# Mutating a minibinder against a Clostridium gamma-glutamylcyclotransferase

The target, a putative gamma-glutamylcyclotransferase from Clostridium: MYKFYLFSYGTLMDVKIQKILFEQEIAMVDALLEDYKLYADTDGYFYVKKYVGNVIHGKILELTKEQMWIADQWEDIPMYLRKKVSIKLKNGENRKAFIYEKNNVQSEIAVNYDSLSNLPIEEVIKEAQKIKEIIRLRIKDKSFVYGDI

The starting minibinder, 74 residues long: MRRLRFTRNGRDFVVLAEPEPSRSGAPVMALSVFGEDGEYIIYLEVPDPDATDDDVRAFLENQSDDQFEAGDPD

Co-folded model of the target and the binder:
């Protein structure tokens, strides 16, 4: 069984969003993404861009394969590209974790550091409910258990 | 739903492809990509809901190696 470690800097850290998408709270550990800076795009969601000397504070989420499949759908890959990078933990050690790095950004809008996106949380919740209904229909129509290769 | 095989850098994948609405509601070919042992790899969307198997393979060939990184074993 595989686990997926995801460094999040945005809406996936919100417990209400996690409960909608993953149907549970996700175990999270404080972490730092070095040499990146946080921006908002015109859609109000956050993205990261390489920026030497800068540090982003976020969390590593420990996800199952189904939860990572949900996260990939939330990020609309390949709108965001998924890659493994080195993430610094509180104890000074590094761990490889996935990040989503936005493909072809349109704008470098300043972030609202009081929230996890430049959108009102109510709008993010509505979007999460919409995608969760789509995902629920996909689960009912498909077996996600893959022993029949 | 279609099931196809895809090989990249000596690794074999099973791809489940089905036309589905994206998050925005636009029709796409939704791809769920698994390793030969059934481990989940990645979800990707092709912006053509009528993509053929050859179109899907070409799309996957154009993705970076980063997109095929596996999770961590238990």
């Amino acid at each position: 069984m595989y686990k997926f470690y995801l460094f999040s800097y945005g809406t996936l850290m919100d417990v209400k969003i996690q409960k909608i998408l993953f149907e549970q709270e996700i175990a999270m550990v404080d972490a730092l993404l070095e040499d990146y800076k946080l921006y908002a795009d015109t859609d109000g969601y956050f993205y990261v861009k390489k920026y030497v000397g800068n540090v982003i504070h976020g969390k590593i989420l420990e996800l199952t394969k189904e939860q990572m499949w949900i996260a990939d759908q939330w990020e609309d890959i390949p709108m965001y590209l998924r890659k493994k990078v080195s993430i610094k933990l509180k104890n000074g050690e590094n761990r490889k974790a996935f990040i989503y790095e936005k493909n072809n950004v349109q704008s470098e809008i300043a972030v609202n550091y009081d929230s996890l996106s430049n959108l009102p949380i109510e709008e993010v919740i509505k979007e999460a409910q919409k995608i969760k209904e789509i995902i629920r229909l996909r689960i009912k129509d498909k077996s996600f258990v893959y022993g029949d290769i | 739903m279609r099931r196809l095989r895809f090989t990249r850098n000596g690794r074999d994948f099973v791809v489940l492809a089905e036309p589905e609405p994206s998050r925005s509601g636009a029709p796409v070919m939704a791809l769920s990509v698994f390793g030969e042992d059934g481990e989940y790899i990645i979800y990707l969307e092709v912006p053509d809901p009528d993509a053929t198997d050859d179109d899907v393979r070409a799309f996957l060939e154009n993705q970076s190696d980063d997109q095929f990184e596996a999770g961590d074993p238990d």

The site included a target helix bearing Trp69 and Asp72, met by binder Tyr40 and Tyr43, with target Arg138 nearby. The binder's fourth strand ran beside the target loop holding Ile77 and Pro78, its tail lay along the target's first residues, and its early strands reached the target's C-terminal loop.

Every structure and binding outcome here was computed rather than measured. Each variant was built from the best design so far, called the parent.

## Arginine 3 to proline and tyrosine 40 to valine

With these mutations, predicted recognition of the target deteriorated sharply. Binder Tyr40, in a loop, had nestled among target Phe4, Lys65, Met68, Trp69 and Phe144 and hydrogen-bonded to Asp72. The smaller valine reached only Lys65, Glu66 and Trp69. Proline, which suits strands poorly, lost the first strand's contact with target Ile149, so either mutation could have hurt.

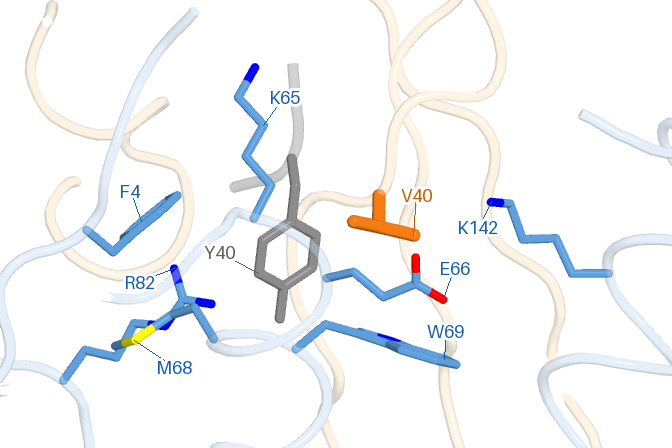
Tyrosine 40 to valine (old side chain gray, new orange), with target Lys65, Glu66 and Trp69 in blue. In every panel, a dashed line is a polar contact in that particular model; the text follows the consensus of the predictions, so the two can differ.

## Glutamate 18 to arginine, isoleucine 42 to serine and aspartate 72 to glutamate

This variant's predicted binding was far weaker than the parent's. Binder Glu18 and Asp72 had formed salt bridges with target Lys142 and Lys84, respectively, while binder Ile42 had rested against target Ile77 and Arg82. The variant could not be placed reliably, leaving the cause unresolved.

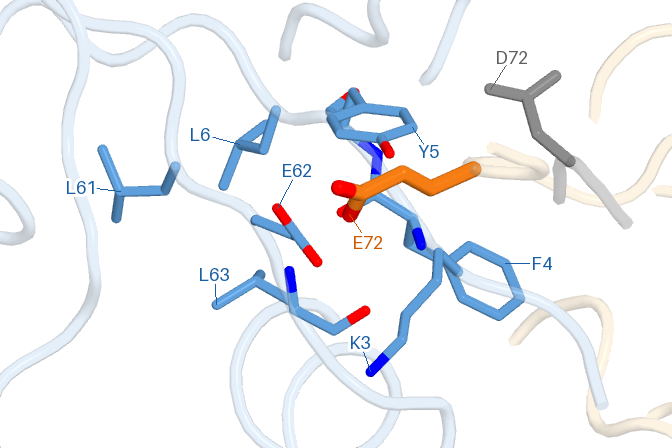
Aspartate 72 to glutamate, overlaid on the parent's pose near target Lys3, Phe4 and Tyr5.

## Glutamate 39 to arginine and tyrosine 43 to lysine

The variant was modelled as a much weaker binder. Binder Arg39 kept the loop's contact with target Tyr2. On the fourth strand, however, lysine gave up tyrosine's hydrogen bonds to target Asp72 and Arg138 and brought positive charge near that arginine, a plausible source of repulsion.

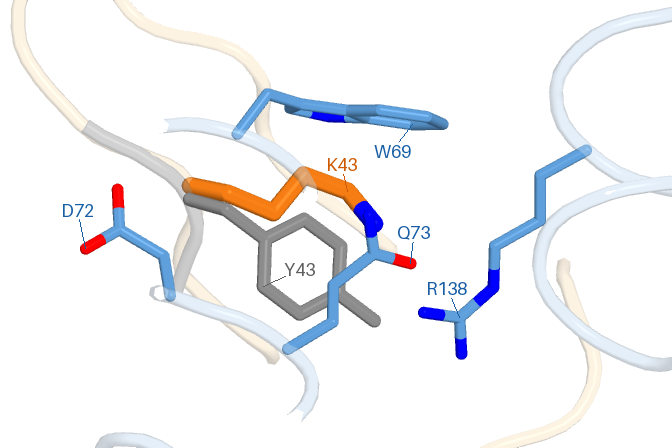
Tyrosine 43 to lysine, with target Trp69, Asp72, Gln73 and Arg138.

## Glutamate 20 to glutamine and isoleucine 42 to alanine

Once these mutations were made, computed recognition worsened. Glutamine, on the second strand, replaced a salt bridge to target Arg138 with a hydrogen bond. Alanine lost target Ile77 and only grazed Arg82, suggesting a cost in hydrophobic packing, though neither mutation was tested alone.

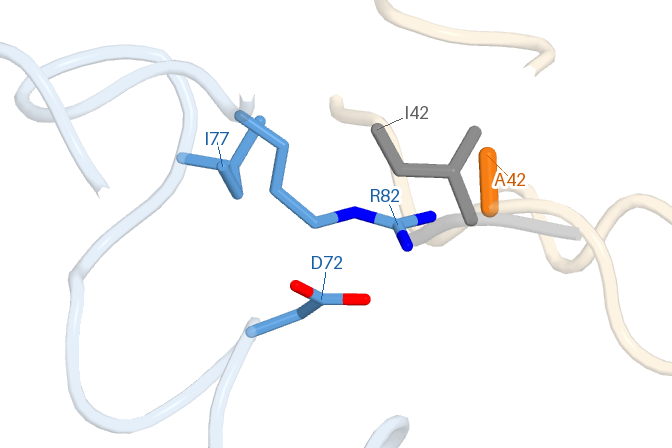
Isoleucine 42 to alanine, with target Asp72, Ile77 and Arg82.

## Isoleucine 41 to leucine

Predicted binding was on par with the parent's. This fourth-strand position kept its hydrogen bond to target Arg82, made through the backbone and so probably indifferent to a similar side chain.

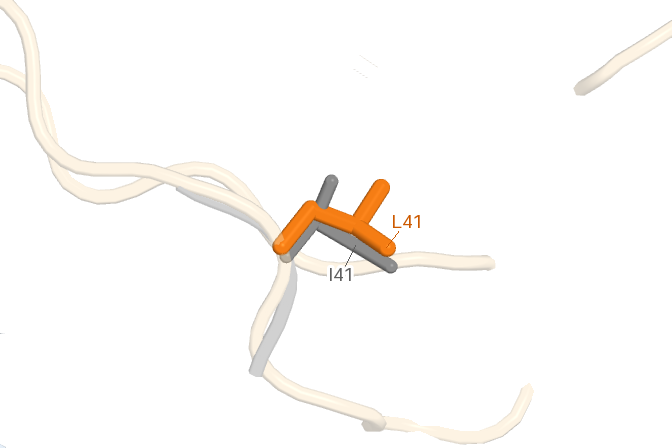
Isoleucine 41 to leucine, with no target residue close enough to draw.

## Leucine 44 to phenylalanine

This variant was predicted to bind neither more nor less strongly. Both side chains lay against target Ile77, so the ring found no new partner. Elsewhere, binder Glu18 lost its salt bridge.

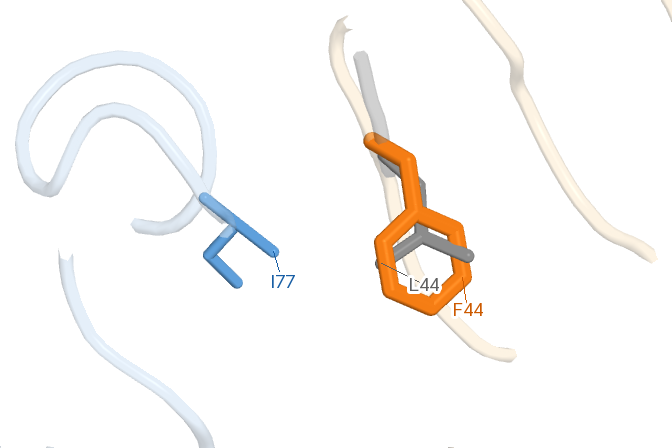
Leucine 44 to phenylalanine, beside target Ile77.

## Glutamate 18 to glutamine

With this charge removed, modelled recognition continued essentially unaltered. The second strand's salt bridge to target Lys142 gave way to a glancing contact with Asp141, suggesting that the bridge was dispensable.

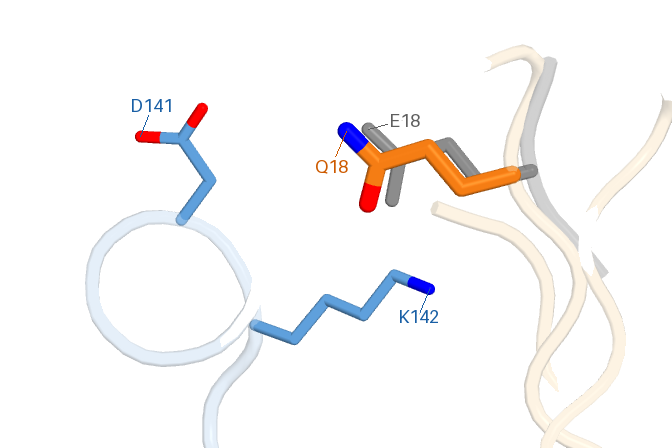
Glutamate 18 to glutamine, with target Asp141 and Lys142.

## Glutamate 36 to isoleucine

Computed binding roughly matched the parent's. The loop glutamate had no lasting target contact, and isoleucine merely brushed target Tyr146 and Ile149, probably burying little surface.

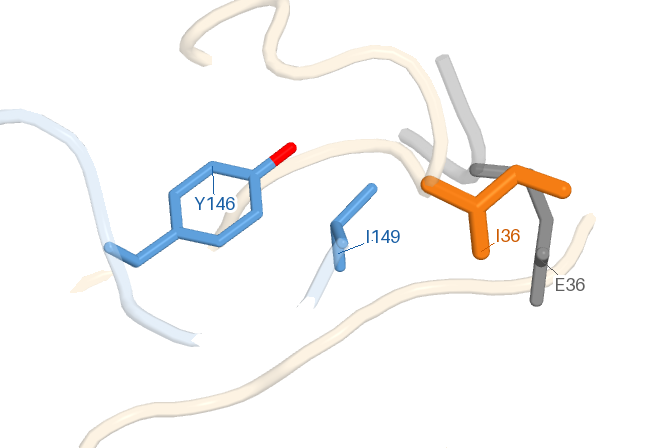
Glutamate 36 to isoleucine, with target Tyr146 and Ile149.

## Valine 14 to arginine and aspartate 74 to serine

The variant was modelled as neither stronger nor weaker, so the starting design remained the parent. Position 14, on the second strand, traded packing against target Ile149 for a faint touch on Tyr146. The terminal serine kept the backbone hydrogen bond to target Met1.

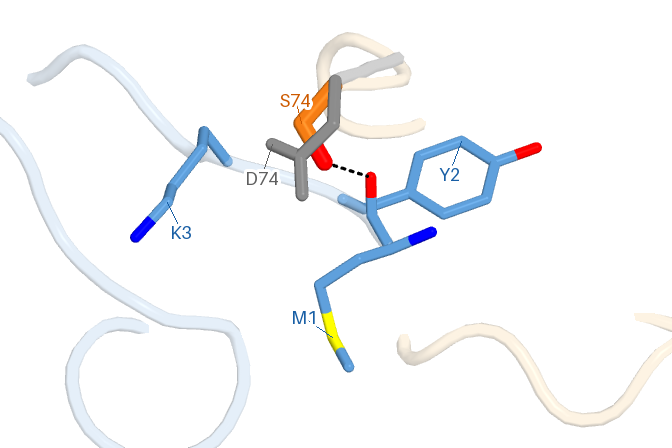
Aspartate 74 to serine, with target Met1, Tyr2 and Lys3.

## Glutamate 20 to glutamine and glutamine 63 to phenylalanine

With this pair, predicted recognition improved, and the variant became the parent. Binder Gln63, in a loop, had scarcely reached target Pro78, whereas phenylalanine covered both Pro78 and Leu81. Binder Gln20 stayed against target Arg138 without the salt bridge. Burial of the nonpolar patch was the likelier explanation, although no variant isolated it.

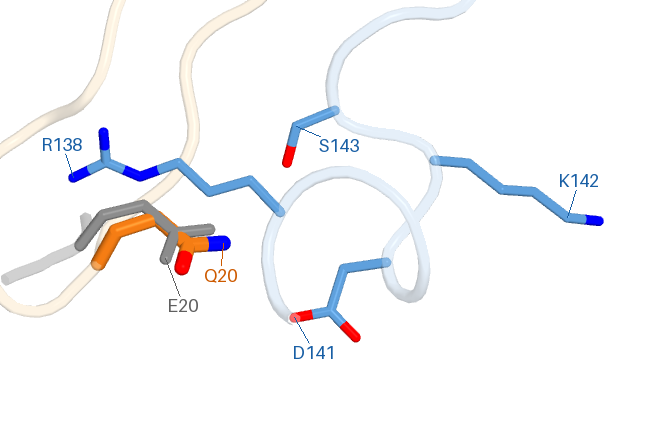
Glutamate 20 to glutamine, with target Arg138 and Asp141.

## Glutamate 18 to arginine and phenylalanine 63 to arginine

Expected binding was weaker than the new parent's. Binder Arg18 turned a like-charge encounter with target Asp141 into a salt bridge, but position 63 let go of target Pro78 and Leu81. Binder Glu45 also lost its backbone bond to target Ile77. These losses may have outweighed the new bridge.

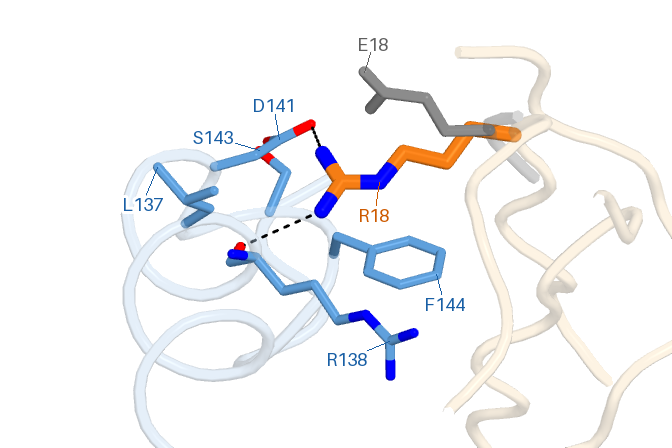
Glutamate 18 to arginine, with target Asp141, Ser143 and Phe144.

## Leucine 44 to phenylalanine, on the Phe63 parent

This variant was predicted to be the stronger binder and was carried forward. The ring now reached target Pro78 as well as Ile77, and binder Phe59 also settled against Pro78. The same mutation had been neutral earlier, so Phe63 may have helped organize an aromatic cluster around the proline.

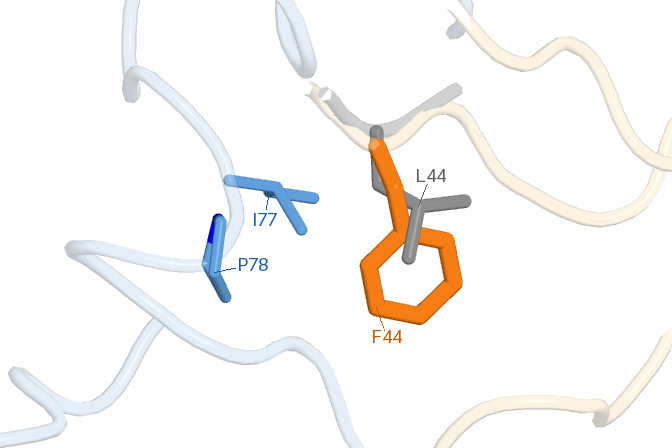
Leucine 44 to phenylalanine, with target Ile77 and Pro78.

## Glutamate 36 to proline

With proline in this loop, computed recognition stayed about the same. Neither residue held a steady target contact, and the loop apparently tolerated a stiffer backbone.

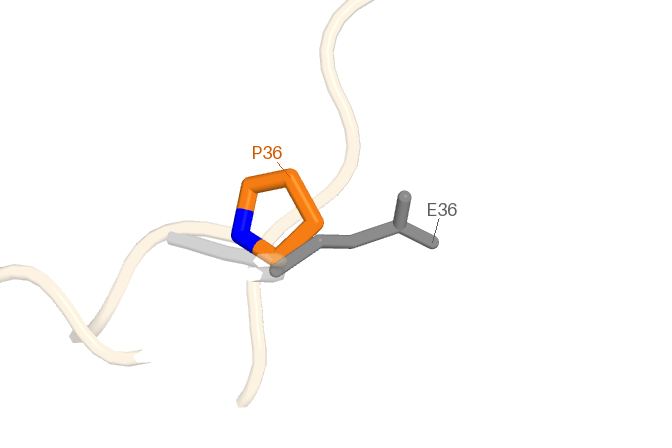
Glutamate 36 to proline, with no target residue close enough to draw.

## Glutamate 18 to serine, valine 28 to isoleucine and valine 46 to tyrosine

Predicted binding was stronger than the parent's, and all three strand mutations were kept. Serine hydrogen-bonded to target Asp141, plausibly relieving repulsion. Position 28 still only skimmed target Arg138, and position 46 had no steady partner. Binder Arg23 also gained salt bridges to target Asp76 and Glu127. No single mutation could be credited.

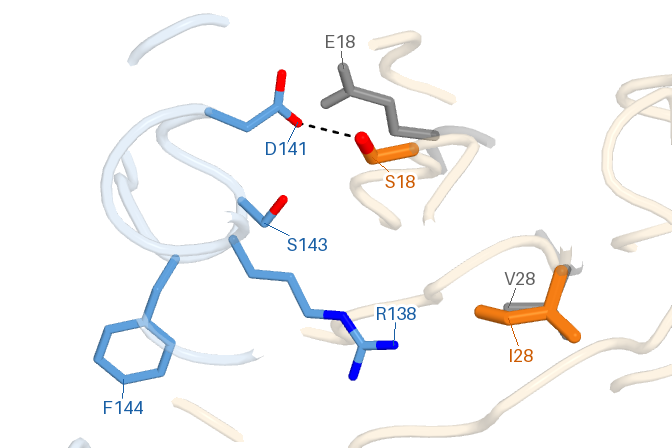
Glutamate 18 to serine and valine 28 to isoleucine, with target Arg138 and Asp141.

## Glutamate 39 to valine and aspartate 72 to arginine

After these mutations, modelled recognition deteriorated greatly, and no dependable pose emerged. Binder Glu39 had touched target Tyr2, while binder Asp72 had paired backbones with target Lys3 and bridged to Lys84. Reversing the charge beside Lys84 may have unseated the tail.

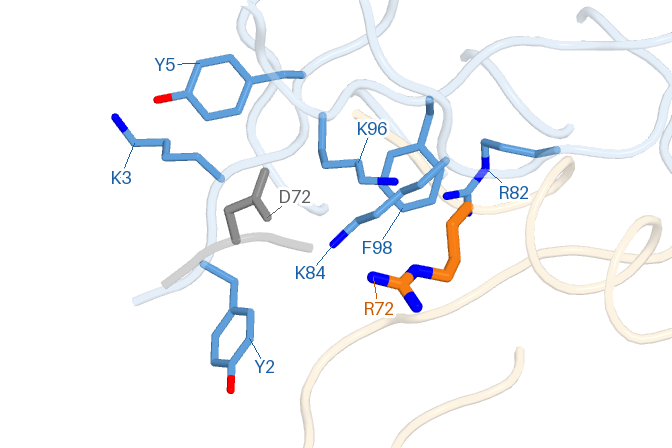
Aspartate 72 to arginine, overlaid on the parent's pose near target Lys3, Tyr5 and Lys84.

## Aspartate 74 to asparagine

Predicted binding was level with the parent's. Like serine earlier, asparagine preserved the backbone bond to target Met1, implying that this side chain needed no charge.

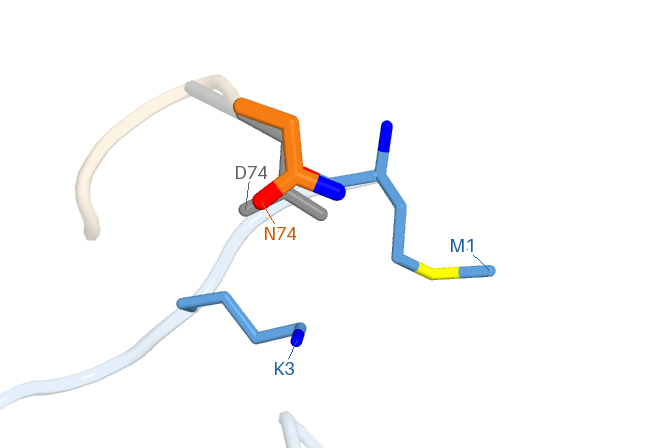
Aspartate 74 to asparagine, with target Met1 and Lys3.

## Glutamate 36 to tryptophan

This variant was computed to be the weaker binder. Neither residue steadily touched the target, so local contacts did not explain the result. Since isoleucine and proline had been tolerated, tryptophan's bulk may have acted indirectly; binder Ser18 lost its bond to target Asp141.

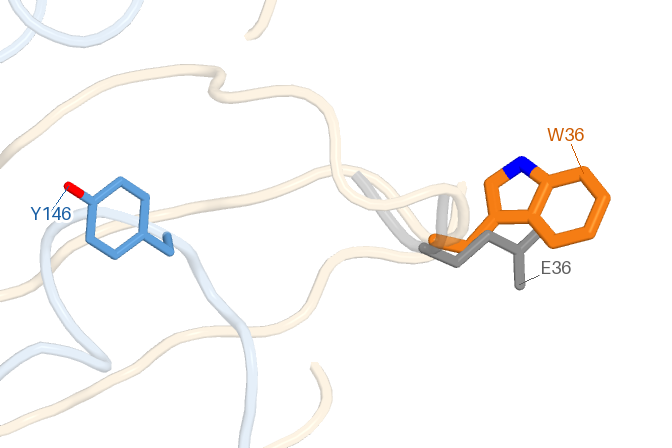
Glutamate 36 to tryptophan, near target Tyr146.

## What the target wanted from a binder

The best design carried Ser18, Gln20, Ile28, Phe44, Tyr46 and Phe63, and was predicted to bind far better than the start, with a confidently modelled interface.

Its sequence: MRRLRFTRNGRDFVVLASPQPSRSGAPIMALSVFGEDGEYIIYFEYPDPDATDDDVRAFLENFSDDQFEAGDPD

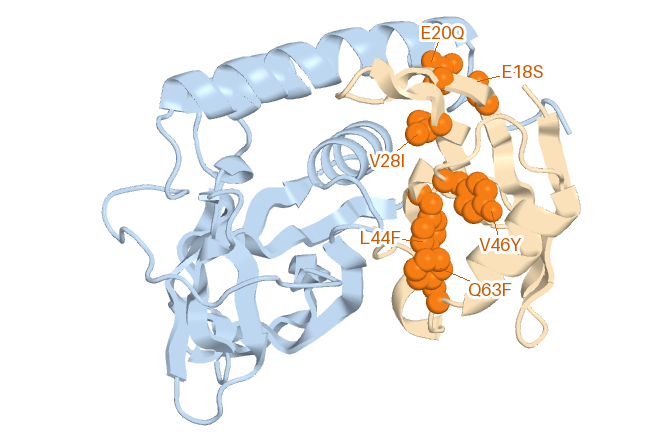
The final complex, with the target pale blue, the binder pale orange and mutated side chains as orange spheres.

The predictions favored keeping binder Tyr40 and Tyr43 against the target's Trp69 helix, a sizeable hydrophobic residue at 42, and aspartate at 72 beside target Lys84, although each was changed only alongside other mutations. They also favored phenylalanines at binder positions 44 and 63, joining Phe59 over the target's Ile77, Pro78 and Leu81 patch. A small, neutral polar residue at 18 appeared to suit target Asp141.

Binder positions 41 and 74, which hydrogen-bonded through their backbones, tolerated the substitutions tried. The predictions argued against shrinking residues 40 or 42, placing positive charge at 43, 63 or 72, and putting tryptophan at 36.